# Fitting a minibinder to an adhesin regulator

A histidine on one of the target's helices sat in the middle of this binding site, with a threonine and two phenylalanines from the binder gathered around it. The target was an adhesin biosynthesis transcription regulatory protein, and the binder was a helical minibinder of 69 residues. All structures and binding effects described here were predicted by computer, and none should be taken as an experimental result.

Target sequence: MNYLVQGNESAARLELLLKLTKIESEDIKAALHDHLVRGFKASHAAHINNVQQQNFVRAYKKLNSIAQIVEQIKELDWAHFKKQI

Starting binder: GPIELFMEMLAALKVARSEKEALSTIEFFYNEVEKEGKRTGEEKKAKETQRLIKKVKKAVKKYYALLNN

The two are predicted to dock like this:
Amino acid sequence: MNYLVQGNESAARLELLLKLTKIESEDIKAALHDHLVRGFKASHAAHINNVQQQNFVRAYKKLNSIAQIVEQIKELDWAHFKKQI
Amino acid sequence: GPIELFMEMLAALKVARSEKEALSTIEFFYNEVEKEGKRTGEEKKAKETQRLIKKVKKAVKKYYALLNN
């Protein structure tokens, strides 16, 4: 399931998600930004940042799994909040 | 199709941050138009579109040359 959608992320949210990964390559980070923030297609973003497609896909999948965990945490927090009101 | 990819390229060029990004974008779409033509059986239209992309590349180089002067 895709929790990170092309062009639908803010730069600030992407930066925080990246801090939860071991992704260090500036080229991969720039490609993720061009895809998720600027709205370029994945293959286009990878190309203009000199990132091999397979490396980009692995990085996206890792970041997407982190985003999934964040959504799970938010659901638990919301359930806790509802019990207190 | 090939023409839709050409229009997508033009939109990306409007927001390109540098000549390097613009030329890399052009290279990407030149190859994508060829792939799309083969996929859809529109090889003639793809070739015509690639000729247009070459003209755009020349225009982009001229535009950035003016900015550097």

That histidine was target H44. The binder's second helix lay against it and its neighbors S43, H47 and I48, while the first helix met target R38, F40 and K41. Each mutant was made from the best binder so far, the running best, and compared with it.

## 1. T25S

T25, on the binder's second helix, packed against target H44 and hydrogen-bonded to it. The predicted consequence of T25S was stronger binding, and the mutant became the running best.

Serine kept both interactions, so the contacts alone did not explain the gain. Threonine's extra methyl group may have been a poor fit in a tight space.

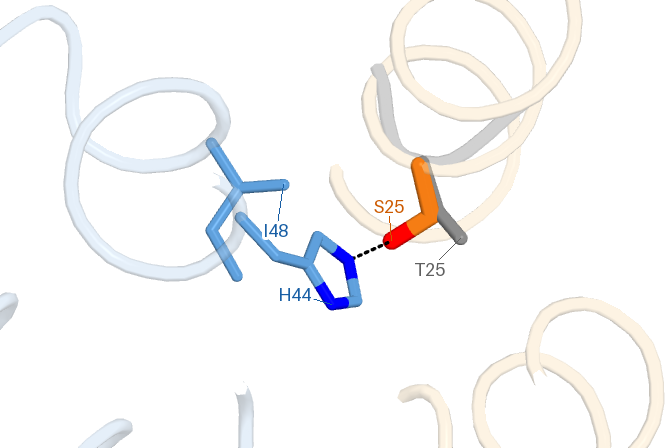
T25S, with the old side chain in gray, the new one in orange, and target H44 and I48 in blue. Here and below, any dashes link polar atoms that lie close in one sampled model; the text follows the consensus of the predictions, so the two can differ.

## 2. R17V and F29I

In the running best, binder loop residue R17 formed a salt bridge with target D34 and lay against target R38, despite their like charges. Binder F29 rested on target H44. Following both replacements, predicted binding was reduced.

V17 only grazed R38, I29 hardly reached H44, and binder S25 lost its packing on H44. The shorter side chains probably left gaps, though either replacement could have been responsible.

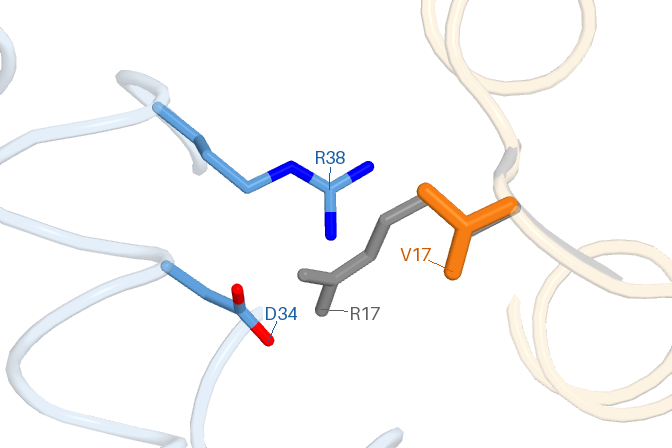
R17V beside target D34 and R38.

## 3. F29L

This time only F29, with its ring against target H44, was replaced. Following F29L, the binder was predicted to hold the target more weakly.

Leucine still touched H44. A flat aromatic ring may suit the histidine better than a branched aliphatic group does.

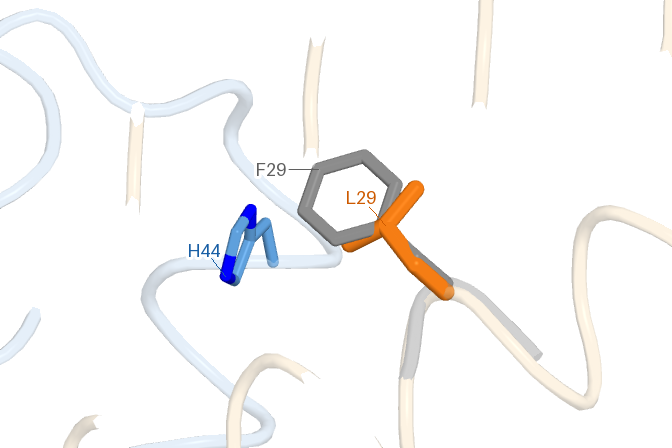
F29L beside target H44.

## 4. S24H

Binder S24 sat against target I48 and made a backbone hydrogen bond to target H47. With S24H in place, the binder was predicted to underperform the running best.

The new histidine packed against I48 and bonded to its backbone, but the bond to H47 disappeared, as did binder S25's packing on target H44. Accommodating the ring may have disturbed the neighboring fit.

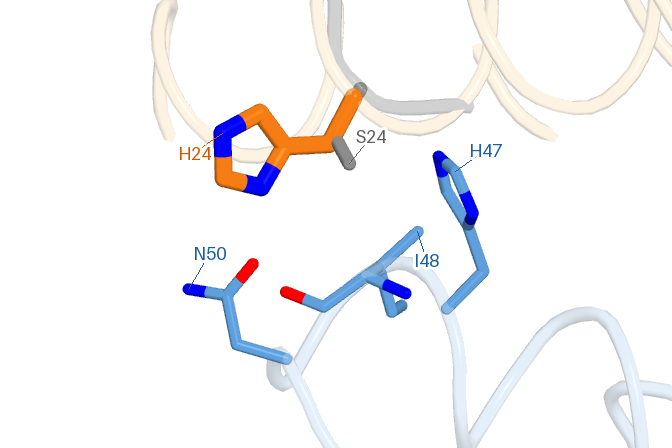
S24H with target H47, I48 and N50.

## 5. E8W and S24E

E8, on the binder's first helix, packed against target K41 and formed a salt bridge with it, while binder S24 contacted target H47 and I48. The mutant carrying E8W and S24E fell far short of the running best in predicted binding.

It could not be placed reliably on the target. Tryptophan cannot form a salt bridge, and glutamate would bring a charge beside hydrophobic I48, so either change might have hurt.

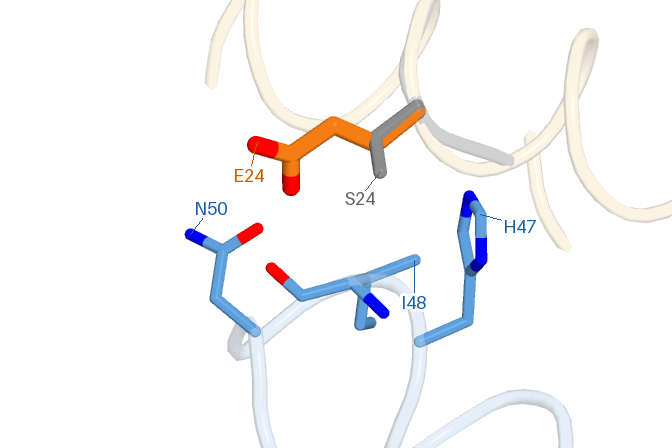
S24E laid onto the earlier design's pose, near target H47, I48 and N50.

## 6. F28N

Binder F28 spread its ring across target S43, H44 and H47. Introduced into the binder, F28N severely compromised the predicted affinity.

No convincing bound arrangement emerged. Small, polar asparagine probably could not cover the surface that the ring had occupied.

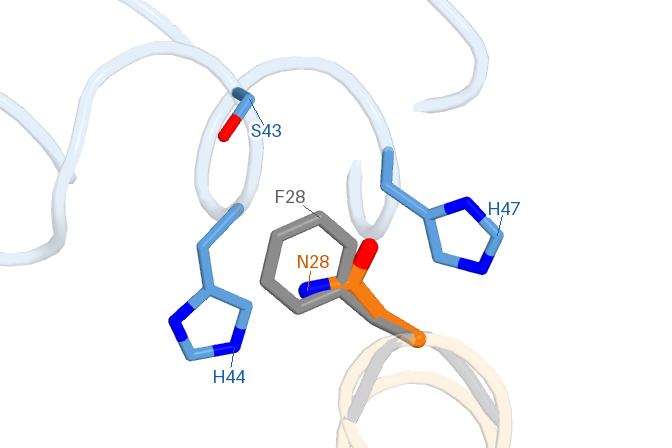
F28N laid onto the earlier design's pose, with target S43, H44 and H47.

## 7. E21L

Binder E21 formed a salt bridge with target R38 and touched target I48, although it also lay near the negative charge of target D34. The computed consequence of E21L was much weaker binding.

The binder's position became uncertain. Leucine removed any repulsion from D34, but the attraction to R38 was probably worth far more.

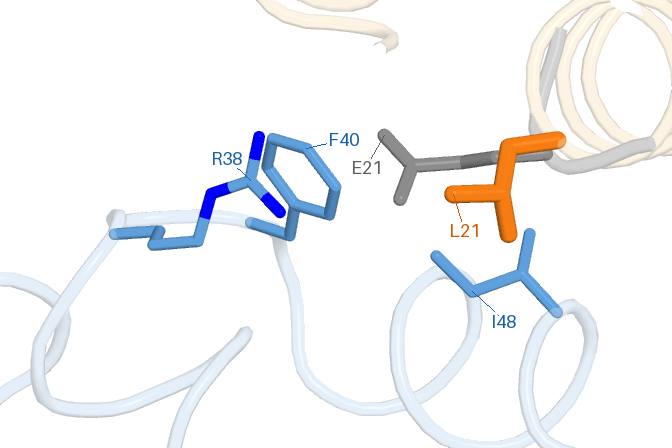
E21L among target R38, F40 and I48.

## 8. E34G

E34, farther along the binder's second helix, had no lasting contact with the target. Following E34G, modelled binding was essentially unaltered, and the replacement was not kept.

Glycine made no steady contact either. It can destabilize helices, but no such cost was apparent here.

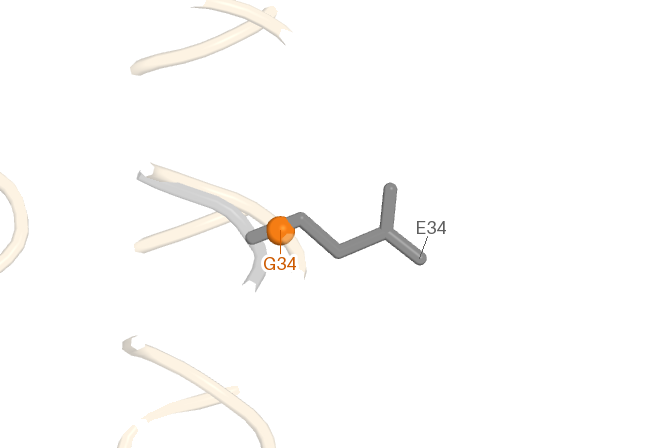
E34G, with no target residue close enough to draw.

## 9. K14A and S24L

K14, on the binder's first helix, had no regular partner on the target, while binder S24 met target H47 and I48. Following K14A and S24L, the binder was predicted to bind more strongly, and both were carried forward.

A14 remained out of steady contact. L24 kept the backbone bond to H47 and the packing on I48, and binder E27 gained a hydrogen bond to H47. Leucine against isoleucine is a plausible hydrophobic match, but neither replacement was tested alone.

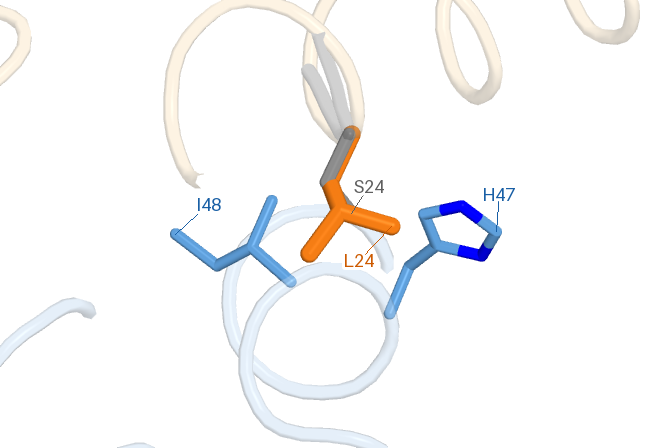
S24L beside target H47 and I48.

## 10. F28D and F29R

Binder F28 and F29 both leaned on target H44, with F28 also reaching target S43 and H47. With F28D and F29R in place, predicted binding dropped far below that of the running best.

There was no trustworthy complex to inspect. Exchanging both rings for charged groups likely stripped away much of the packing around H44.

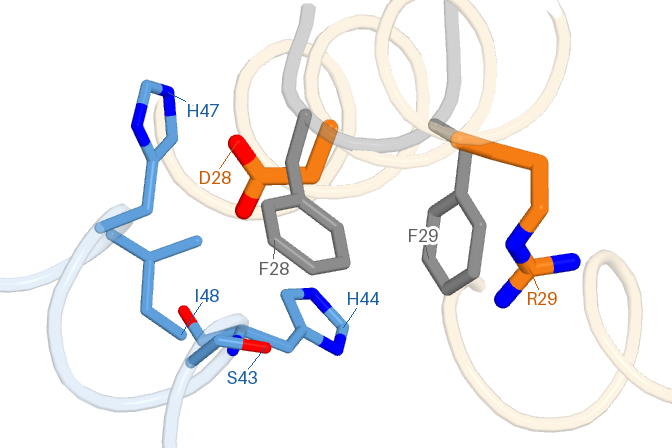
F28D and F29R laid onto the earlier design's pose, with target S43, H44, H47 and I48.

## 11. F28N

The ring covering target S43, H44 and H47 was again replaced with asparagine, now in a binder containing A14 and L24. This mutant greatly underperformed the running best in computed binding.

Its placement was unresolved, suggesting that the recent replacements could not make up for the missing ring.

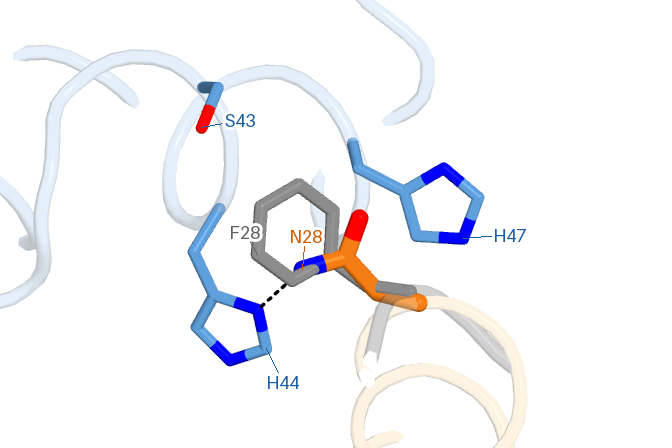
F28N beside target S43, H44 and H47.

## 12. K45L

K45 lay on the binder's third helix, without a steady target contact. Introducing K45L improved the predicted affinity, making this mutant the running best.

Leucine did not engage the target either, so the contacts offered no explanation. It may have stabilized the binder's own fold.

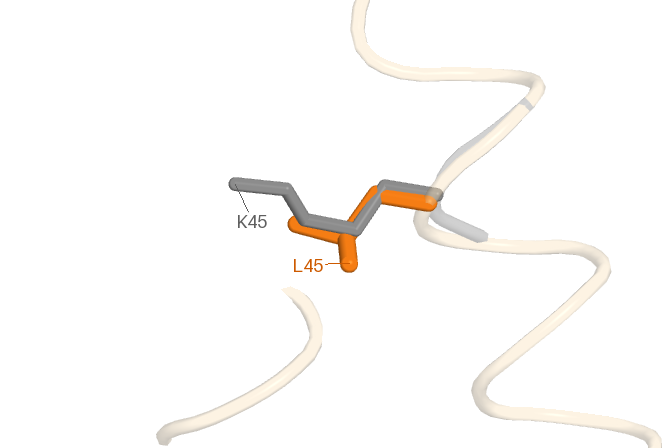
K45L, with no target residue near enough to show.

## 13. S25Q

Binder S25 nestled against target H44 and hydrogen-bonded to it. The predicted consequence of S25Q was a large loss of binding.

No dependable bound structure was found. Glutamine can also form hydrogen bonds, so its size was the likelier problem, consistent with serine's earlier advantage over threonine.

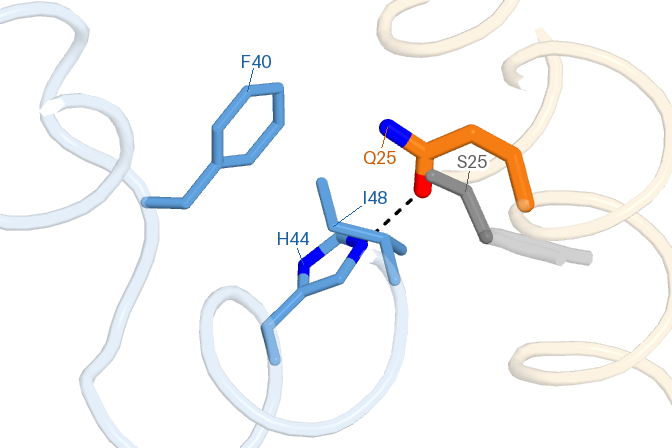
S25Q among target F40, H44 and I48.

## 14. E8D and E21I

Binder E8 and E21 formed salt bridges with target K41 and R38, respectively. Following E8D and E21I, expected binding was sharply reduced.

The model could not settle on a complex. Aspartate kept the charge with less reach, while isoleucine removed it. The E21L result suggests that the latter could have been enough, leaving the effect of E8D unknown.

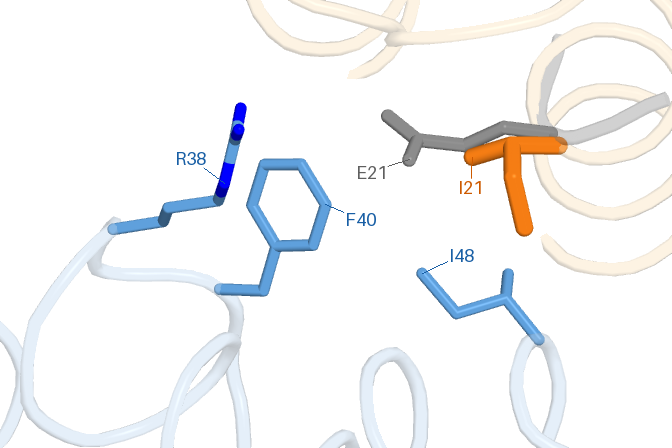
E21I with target R38, F40 and I48.

## 15. L24F

In the running best, binder L24 rested against target I48. Following L24F, the binder was predicted to bind more weakly.

Phenylalanine still packed against I48 and made a backbone hydrogen bond to target H47, so no lost contact explained the decline. Together with S24H, this hinted that rigid rings fit poorly here.

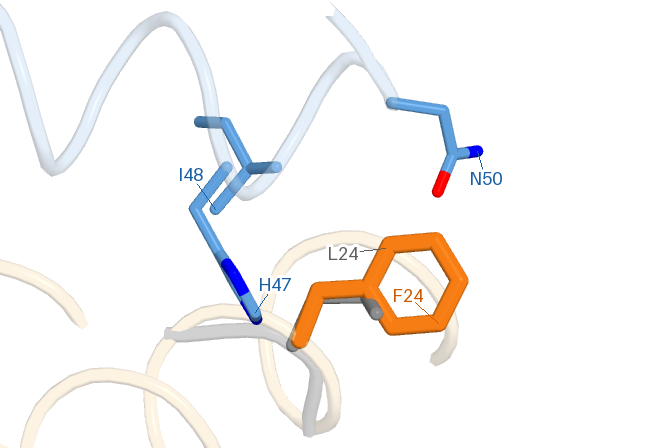
L24F near target H47, I48 and N50.

## 16. F28N

Binder F28 still spanned target S43, H44 and H47 in the design containing L45. With F28N in place, the binder trailed the running best by a wide margin in predicted binding.

Once more it had no well-defined position on the target. The same result in three backgrounds pointed to a persistent need for the ring's packing.

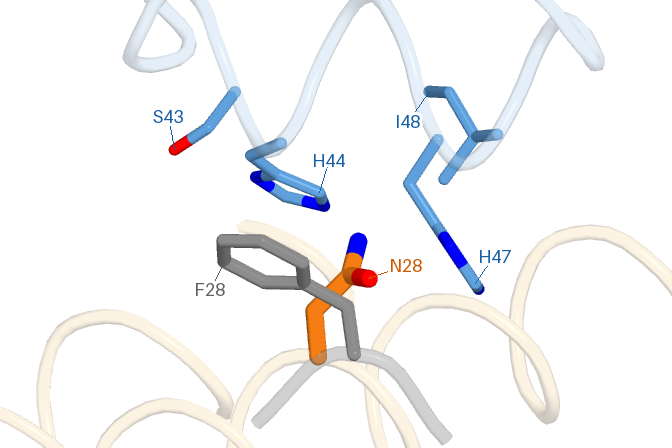
F28N laid onto the earlier design's pose, with target S43, H44, H47 and I48.

## 17. F29Y

F29Y added a hydroxyl to a binder ring that lay against target H44. The resulting mutant roughly matched the running best in predicted binding and was not carried forward.

Tyrosine kept the H44 contact, and binder F28 gained one with target K41, to no clear benefit. Set beside F29L, this supported a preference for an aromatic side chain.

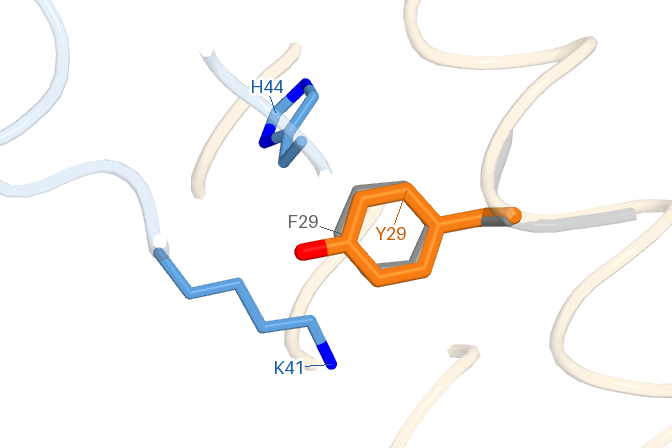
F29Y beside target K41 and H44.

## What this target wants from a binder

The best design overall was mutant 12, carrying K14A, S24L, T25S and K45L. Its interface was modelled with confidence, and its predicted binding was far better than that of the starting binder.

Final binder: GPIELFMEMLAALAVARSEKEALLSIEFFYNEVEKEGKRTGEEKLAKETQRLIKKVKKAVKKYYALLNN

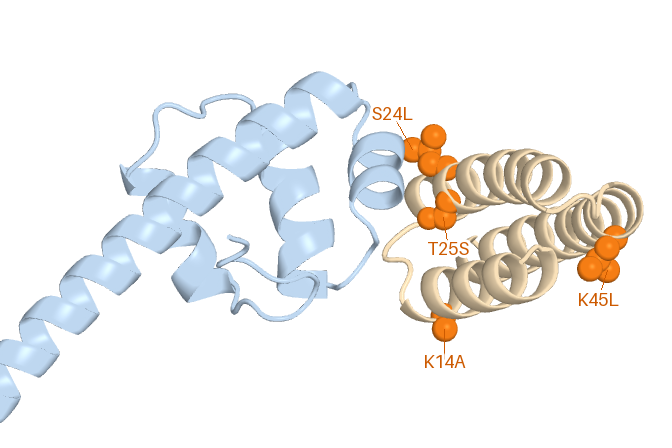
The final complex, with the target in pale blue, the binder in pale orange and the side chains that differ from the start as orange spheres.

The predictions favored a close aromatic fit around target H44: phenylalanine at binder position 28, phenylalanine or tyrosine at 29, and a small, hydrogen-bonding serine at 25. Next to these, the best design set L24 against target I48 and bonded E27 to target H47.

They also favored glutamate at binder position 21, paired with target R38. Binder E8 paired with target K41, and binder V15 and R17 lay along target R38, although their separate contributions were not tested. Outside the interface, leucine was preferred at binder position 45, while alanine at 14 was only assessed together with L24.

The changes to avoid, according to the predictions, were a small polar residue at 28, an aliphatic one at 29, a long side chain at 25, a ring at 24 and a hydrophobic residue in place of the glutamate at 21.